# Side-chain recognition between a minibinder and a TfoX domain protein

The target was a TfoX N-terminal domain-containing protein from Clostridia.

Target sequence: MASSLEYVQHVAAQLSGAGAISYKKLFGEYGLWCGGTFFGTVENNQFYIKVTEAGHKHLPEAEPVAPHGGRPGMYLVEELDDREFLTALVLDTCSQLPEPPQPKQSVSKPSQPKSGKRIS

Starting binder: QELSDEQLAEGYQLYQFLNAGRVPEDYAKMSKKQRRKFLKKLSKKNREELEFAHRAYQEYERRKANQ

Computed backbone of the complex, before any changes:
């Protein structure tokens, strides 16, 4: 079964302490970005975050999983109520992930925080 | 050249999603036969998004190699 818009909106709200959270639907599931950095997914109404060393410190007992059947590269995140924990987890995870491509010149990005849309 | 900087960033983000969650292996590393078989399973909309994402990834990698 796919992920619902209502669930991903809830996840995004719980993660909002980390910054500008955006999501995009693909194949019935959702990708998650913070300030343009891809850090996780919502799949089958569960939140997954990319495995990083910094993020692992917040999830010391987690095992990497593959929600899509490929190589394990994600942690299932079951805690969605502790916003301080989630903020630290997302910020630390993003600190070890690639920055998105940027224009050579600094140009204002038009995006706004909105459901179902890329933000900036 | 055909992709604006904004389209490149959007497509690269979609490619990251694809490789984290939706295909059995890295789409760019699939053989042509594997890609064709996988694409046949997708709706038109999802196929177009995947092809856009893959094109943006290729362009991003090309620009990175030329830095």
């Amino acid at each position: 079964m796919a992920s619902s818009l209502e669930y991903v909106q809830h996840v995004a709200a719980q993660l909002s302490g980390a910054g500008a959270i955006s999501y995009k639907k693909l194949f019935g599931e959702y990708g998650l970005w913070c300030g343009g950095t891809f850090f996780g997914t919502v799949e089958n109404n569960q939140f997954y975050i990319k495995v990083t060393e910094a993020g692992h410190k917040h999830l010391p007992e987690a095992e990497p999983v593959a929600p899509h059947g490929g190589r394990p590269g994600m942690y299932l995140v079951e805690e969605l109520d502790d916003r301080e924990f989630l903020t630290a987890l997302v910020l630390d995870t993003c600190s070890q992930l690639p920055e998105p491509p940027q224009p050579k010149q600094s140009v204002s990005k038009p995006s706004q925080p909105k459901s179902g849309k890329r933000i900036s | 050249q055909e992709l604006s900087d904004e389209q490149l960033a959007e497509g690269y983000q979609l490619y990251q999603f694809l490789n984290a969650g939706r295909v059995p292996e890295d789409y760019a590393k699939m053989s042509k036969k594997q890609r064709r078989k996988f694409l046949k399973k997708l709706s038109k909309k999802n196929r177009e998004e995947l092809e856009f994402a893959h094109r943006a990834y290729q362009e991003y990698e090309r620009r990175k190699a030329n830095q």

All structures and outcomes here were computed, with a prediction rather than an assay deciding each verdict.

## 1. F17H and R22K

The binder mutations F17H and R22K weakened predicted affinity relative to the starting design. Phe17, in the binder's first helix, had rested against target Leu26, Tyr30, Gly31, Phe38 and Thr41. Arg22, in the following loop, had lain against target Phe27 and formed salt bridges with Glu29 and Glu43. The mutant could not be placed reliably on the target, so its contacts were unknown and neither mutation could be singled out. The starting design was kept.

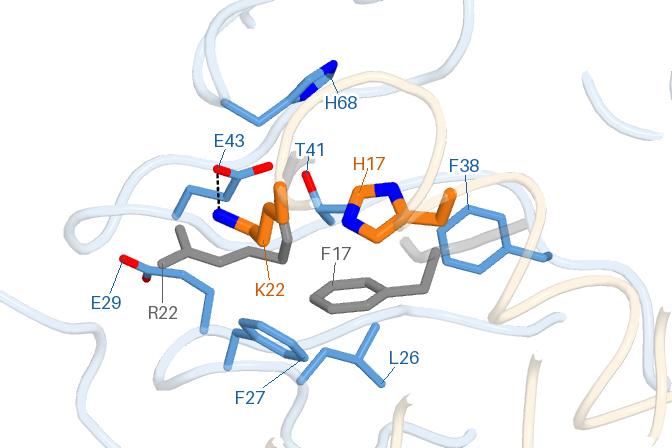
F17H and R22K, with old side chains in gray, new ones in orange, and target residues including Leu26, Phe27, Glu29, Phe38 and Glu43 in blue. The close-ups each come from a single predicted structure, whose polar contacts are dashed; the text goes by what most predictions agree on, which may be fewer bonds.

## 2. F17H

The model indicated that F17H alone weakened the interface, and the mutation was dropped. Even with binder Arg22 intact, no dependable binding geometry emerged. Histidine retains a flat ring but is smaller and more polar than phenylalanine, and its nitrogens probably suited the nonpolar surface around target Leu26 and Phe38 poorly.

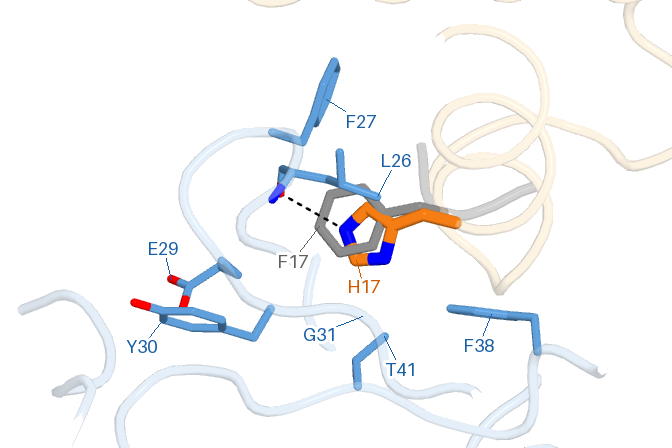
F17H among target Leu26, Tyr30, Gly31, Phe38 and Thr41.

## 3. E49R

In essence, E49R moved predicted binding neither up nor down. Glu49, in the binder's third helix, had no consistent partner, and the arginine only grazed target Phe27. Reversing a charge at this margin of the interface apparently mattered little, and the starting design stood.

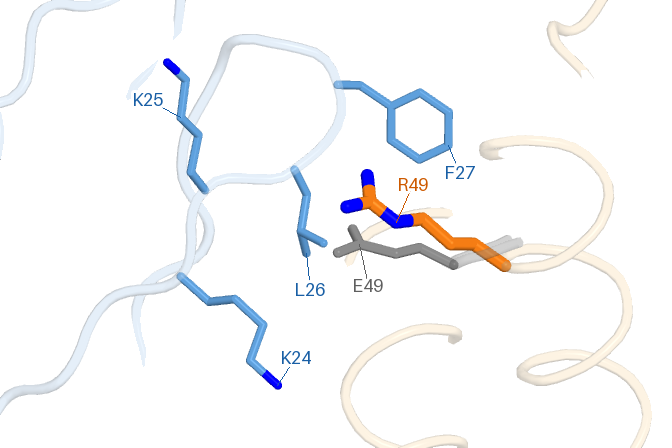
E49R near target Lys24, Lys25, Leu26 and Phe27.

## 4. L18M and E49K

By the model's reckoning, the L18M and E49K mutant bound about as well as the best design so far. Methionine in the binder's first helix preserved the contact of Leu18 with target Phe27, and binder Lys49 and Phe17 now also met that residue. Backbone hydrogen bonds appeared between binder Gly21 and target His68, and between binder Val23 and target Arg71. The contacts did not explain why these additions brought no advantage. Neither mutation was retained.

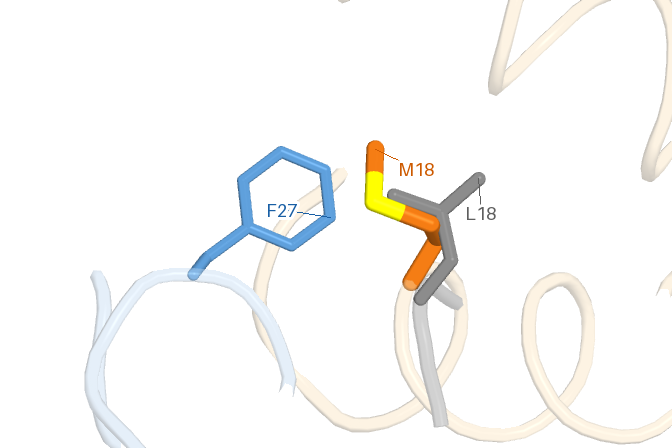
L18M beside target Phe27.

## 5. N46D and E49K

Together, N46D and E49K left predicted affinity essentially as it was, and were set aside. Asn46, in the binder's third helix, had leaned on target Phe27, whereas the new Asp46 and Lys49 merely brushed it. Binder Arg22 also lost its salt bridge to target Glu43, suggesting that neither this ion pair nor the asparagine contact was indispensable.

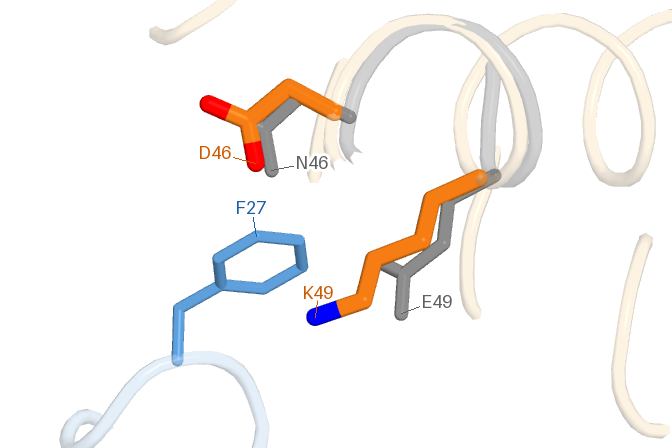
N46D and E49K near target Phe27, with the old binder laid onto the new pose.

## 6. D5S and N19F

According to the model, D5S with N19F weakened the interface, and the pair was discarded. In the binder's first helix, Asp5 had only skimmed target Pro103, and Asn19 had made no lasting contact. The mutant's position on the target was uncertain, a result that such sparse original contacts did not explain.

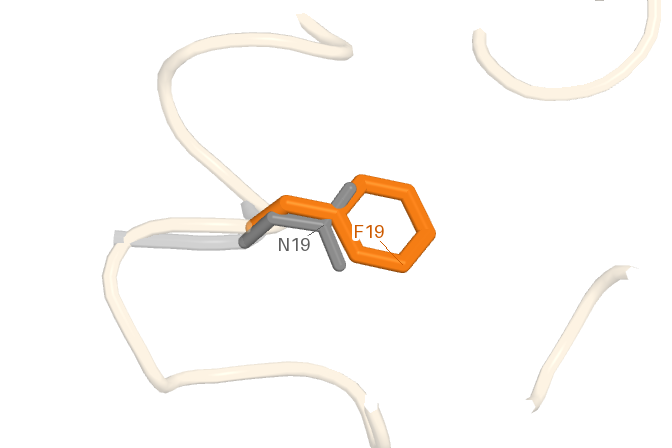
N19F, with no target residue close enough to be drawn.

## 7. D5I and F17H

The combination of D5I and F17H pushed predicted binding downward and was not kept. Once again, replacing binder Phe17 left no trustworthy arrangement of the complex. Since F17H had done this alone, loss of the phenyl ring from the target's strands was a sufficient explanation, and isoleucine at binder position 5 provided no rescue.

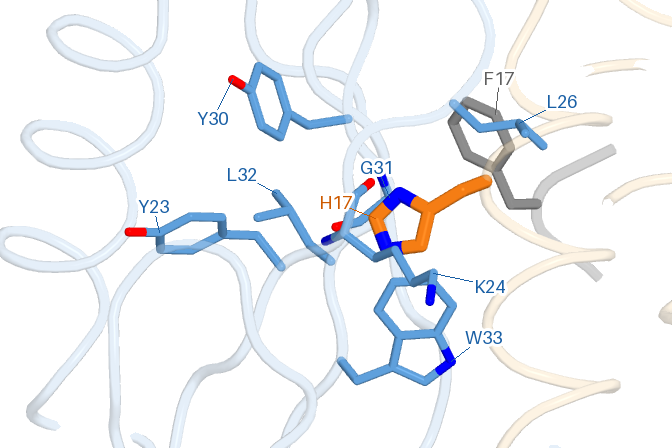
F17H, with the mutant laid onto the earlier design's pose, near target Leu26, Tyr30, Gly31 and Trp33.

## 8. L18S and A20H

The L18S and A20H mutant was computed to be about as good a binder as the best design so far. Binder Ser18 gave up the leucine's contact with target Phe27 and scarcely reached Leu26. Further along the first helix, binder His20 kept the alanine's contact with target Phe38 and added Met74. The binder shifted, bringing its Glu10, Val23 and Tyr60 against target Lys24, Phe27 and Gln102, respectively. Gains may have offset losses, and neither mutation was carried forward.

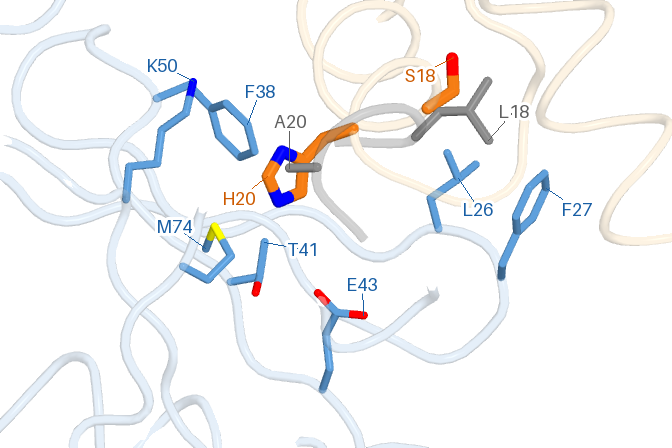
A20H and L18S with target Leu26, Phe27, Phe38 and Met74.

## 9. D5G and N46H

Predicted affinity was little changed by D5G and N46H. Glycine gave up the aspartate's faint contact with target Pro103, while histidine took the asparagine's place against target Phe27. The binder moved, and its Phe17 also reached that residue. Binder position 46 thus seemed tolerant of different polar side chains, but the starting design remained the best so far.

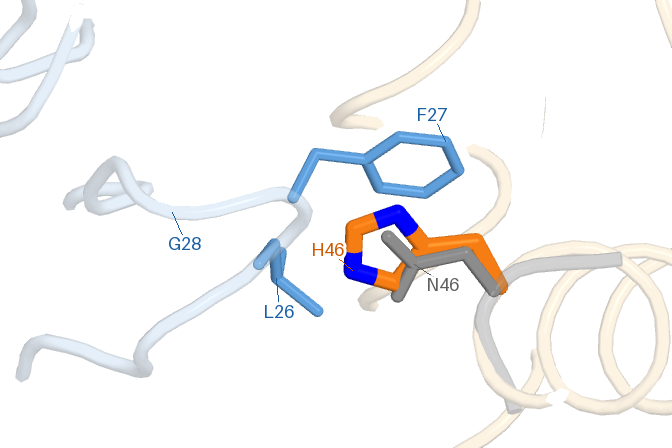
N46H beside target Leu26, Phe27 and Gly28.

## 10. D5N and L8Q

The modelled interface was weakened by D5N and L8Q, and both were dropped. No well-defined complex was obtained, although binder Asp5 had hardly met target Pro103 and binder Leu8 had no regular partner. Replacing a leucine with a polar residue might have disturbed the binder's first helix, but the contacts offered no explanation.

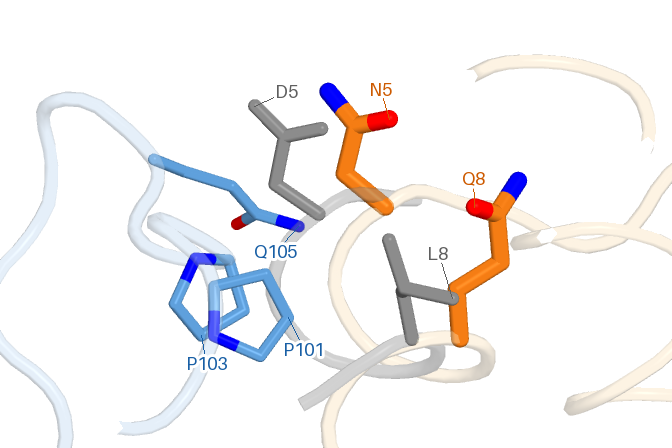
D5N and L8Q near target Pro101, Pro103 and Gln105.

## 11. F17Q

F17Q drove predicted binding down and was rejected. Like histidine, glutamine at binder position 17 left the docking uncertain. With both a polar ring and a flexible amide faring poorly, the target patch formed by Leu26, Tyr30, Gly31, Phe38 and Thr41 appeared to need a broad hydrophobic face. Glycine in a strand leaves a hollow that a phenyl ring can cover well.

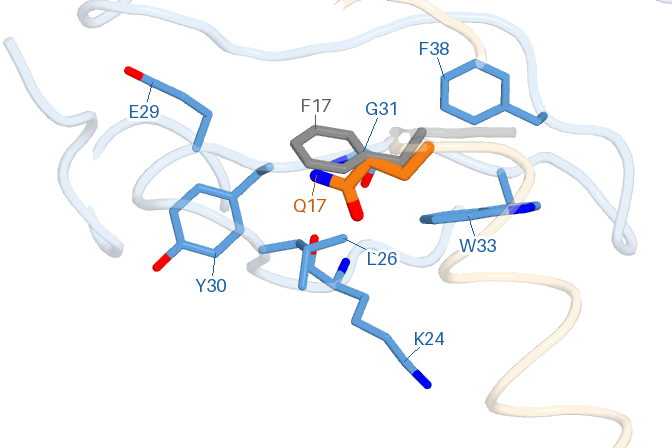
F17Q among target Leu26, Tyr30, Gly31, Trp33 and Phe38.

## 12. R22F

By the model's estimate, the R22F mutant was a far stronger binder than the best design so far, and it took that design's place. Arginine in the binder's loop had touched target Phe27 and paired with Glu29 and Glu43. Phenylalanine surrendered the salt bridges but lay against the same residues and also target His68.

The binder repositioned, so that its Gln13 gained a backbone hydrogen bond to target Trp33 and contacts with Gly36 and Thr37, while binder Glu10 lost its salt bridge to target Lys24. Exposed ion pairs often yield little net energy because water solvates the separate charges well. A ring covering the neighboring aromatics and the glutamates' methylene groups plausibly offered more, although the new helix contacts may have shared in the gain.

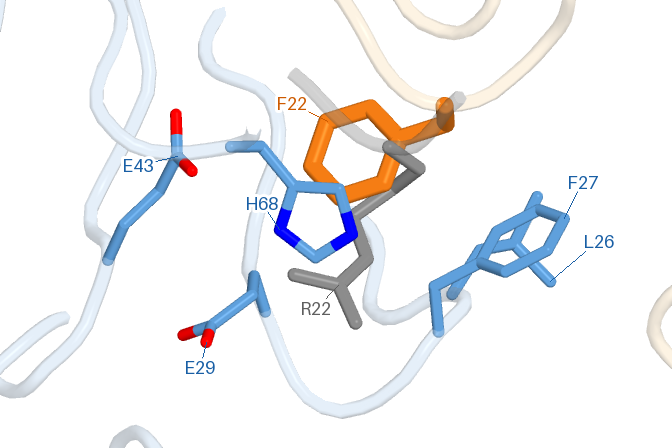
R22F with target Leu26, Phe27, Glu29, Glu43 and His68.

## 13. Y12L and G21N

Introduced into the R22F design, Y12L and G21N greatly weakened predicted affinity and were not retained. Tyr12, in the binder's first helix, had rested on target Pro101, and Gly21, in its loop, had lightly touched target His68 and Gly69. The mutant had no reliable placement. Leucine may have forfeited a favorable pairing of aromatic ring and proline, or asparagine may have strained a turn suited to glycine; the effects were not separated.

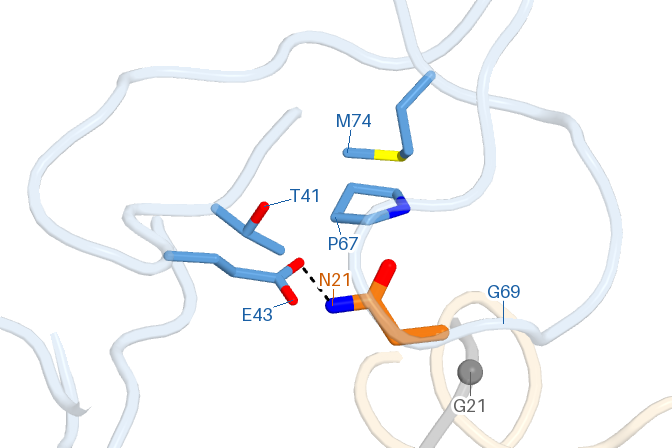
G21N near target Thr41, Glu43, Pro67, Gly69 and Met74.

## 14. Q13S and N46M

The model found that Q13S with N46M severely weakened the interface, and the pair was discarded. Binder Gln13 had nestled among target Trp33, Gly36, Thr37 and Pro100, hydrogen bonding to the backbone of Phe38, Pro98 and Glu99. Serine kept the backbone bond to target Trp33 and made side-chain bonds to Trp33 and the Gly36 backbone, but lost the wider network.

Binder Met46 touched target Leu26 and Phe27 without the asparagine's hydrogen bond to the Phe27 backbone. Binder Lys45 left target Leu26, and new first-helix contacts with target Pro100 and Pro103 did not compensate. Serine's short reach was a likely cause, though N46M could have contributed.

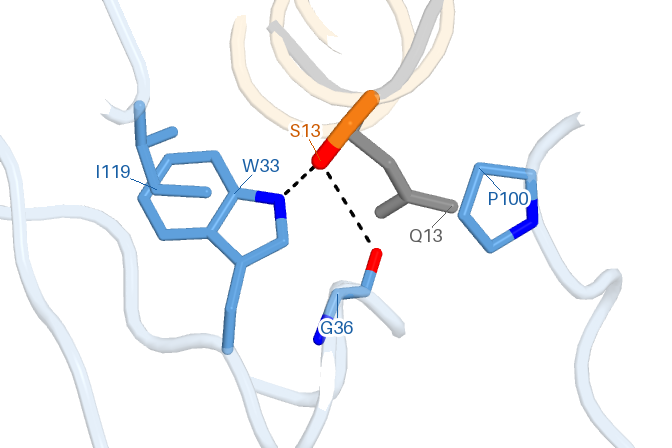
Q13S near target Trp33, Gly36 and Pro100, with the old binder laid onto the new pose.

## 15. L14F

L14F sent predicted binding sharply downward, so the leucine stayed. At this site in the binder's first helix, phenylalanine met the same target residues as before: Lys24, Leu26 and Trp33. However, the adjacent binder Gln13 lost its contact with target Thr37 and its hydrogen bonds to the backbone of Phe38 and Pro98. The bulkier ring probably pried its neighbor out of position while gaining no new partner itself.

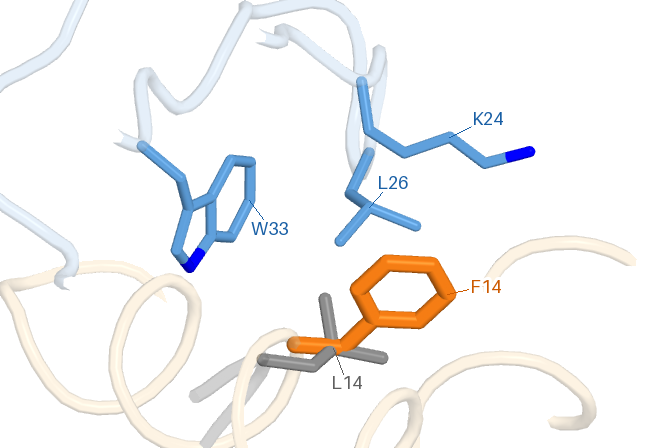
L14F against target Lys24, Leu26 and Trp33.

## 16. D5P and L18V

The D5P and L18V mutant was predicted to be a stronger binder than the best design so far, and both mutations were carried forward with R22F. Binder Pro5 relinquished the aspartate's contact with target Pro103. Binder Val18 only grazed target Leu26 and Phe27, where leucine had pressed on Phe27. Binder Tyr12 gained a contact with target Pro98, while binder Lys45 lost one with target Leu26.

Proline is often well accommodated at the start of a helix, and the smaller valine may have eased the fit. The contacts alone did not account for the improvement, however, and neither mutation was tested separately.

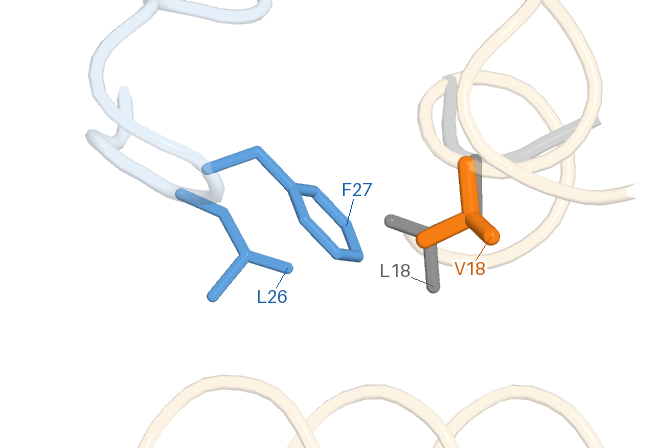
L18V beside target Leu26 and Phe27.

## 17. S4T and Q13R

S4T and Q13R greatly reduced predicted affinity and were rejected. Neither serine nor threonine at binder loop position 4 engaged the target consistently, which pointed toward Q13R as the cause. Arginine still lay against target Trp33, Gly36 and Pro100, but lacked the glutamine's hydrogen bonds and its contact with Thr37.

The binder shifted, gaining contacts with target Pro100 and Pro103, while its Leu14, Phe22 and Glu25 parted from target Trp33, Glu43 and Arg71, respectively. Arginine is longer than glutamine and its side chain cannot accept hydrogen bonds, so, like serine, it probably could not match the target's backbone groups.

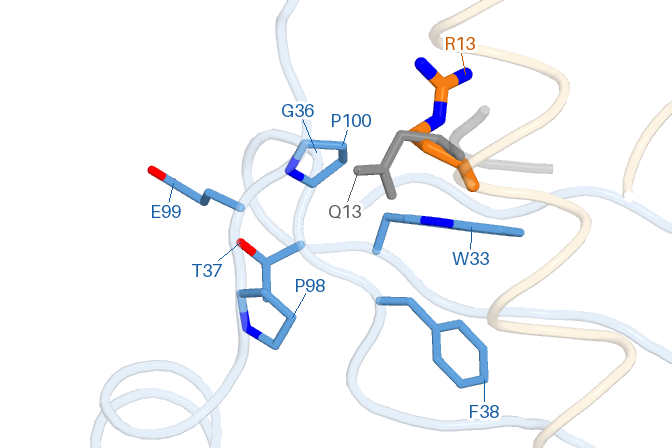
Q13R among target Trp33, Gly36, Thr37, Phe38, Pro98, Glu99 and Pro100.

## 18. A9I

In the model, A9I weakened the interface, and the alanine was kept. Isoleucine in the binder's first helix touched target Pro101 as alanine had, but the binder moved. Its Tyr12 lost target Pro98, and its Gln13 lost the backbone bond to target Trp33 and the packing against Gly36. In exchange, binder Gln13 bonded to the target's Gly36 backbone and touched Pro101, and binder Phe17 reached target Glu29. The branched side chain seemed to wedge the helix into a less favorable seat.

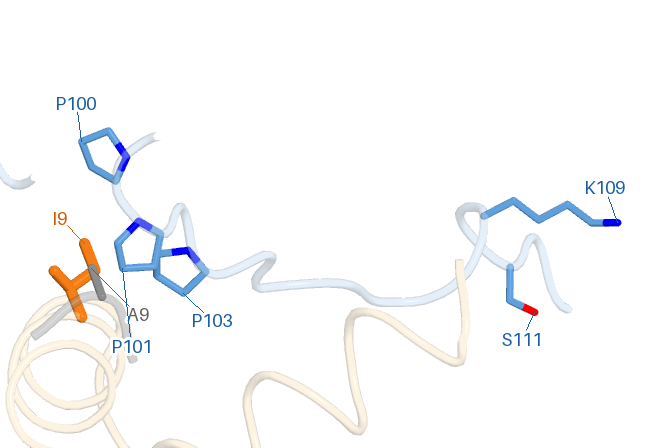
A9I near target Pro100, Pro101 and Pro103.

## The final design and the target's preferences

The best design overall came from mutant 16. It carried D5P, L18V and R22F, had a confidently modelled interface, and was predicted to bind far better than the starting design.

Final binder: QELSPEQLAEGYQLYQFVNAGFVPEDYAKMSKKQRRKFLKKLSKKNREELEFAHRAYQEYERRKANQ

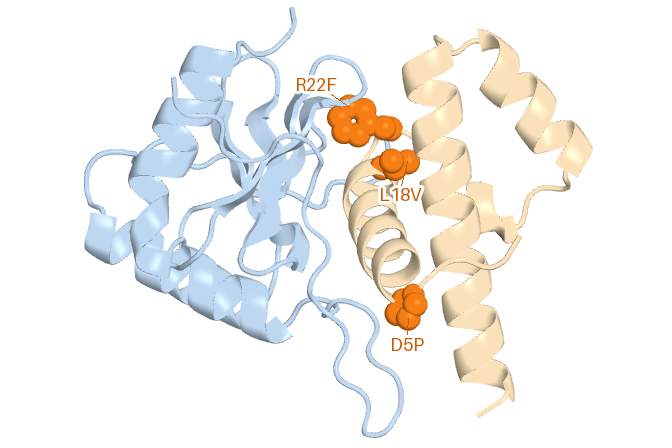
The whole final complex, with the target pale blue, the binder pale orange, and side chains that differ from the start as orange spheres.

The predictions favored an interface carried by the binder's first helix and the loop after it. Binder position 17 called for a hydrophobic ring over the target's strands. At binder position 22, phenylalanine against target Phe27, Glu29, Glu43 and His68 served far better than a complementary charge. Binder position 13 appeared to need the length and amide of glutamine to reach the backbone of target Phe38, Pro98 and Glu99.

Around these anchors, the predictions favored modest bulk on the binder, with alanine at 9 and leucine at 14. Binder Tyr12 against the target's prolines and Gly21 in the loop seemed worth preserving, though they were changed only together, just as Pro5 and Val18 were tested only as a pair. Polar replacements at binder positions 46 and 49 were tolerated in the starting design. The changes to avoid were polar residues at 17, shorter or longer side chains at 13, and added bulk at 9 or 14 that disturbed the glutamine's hydrogen bonds.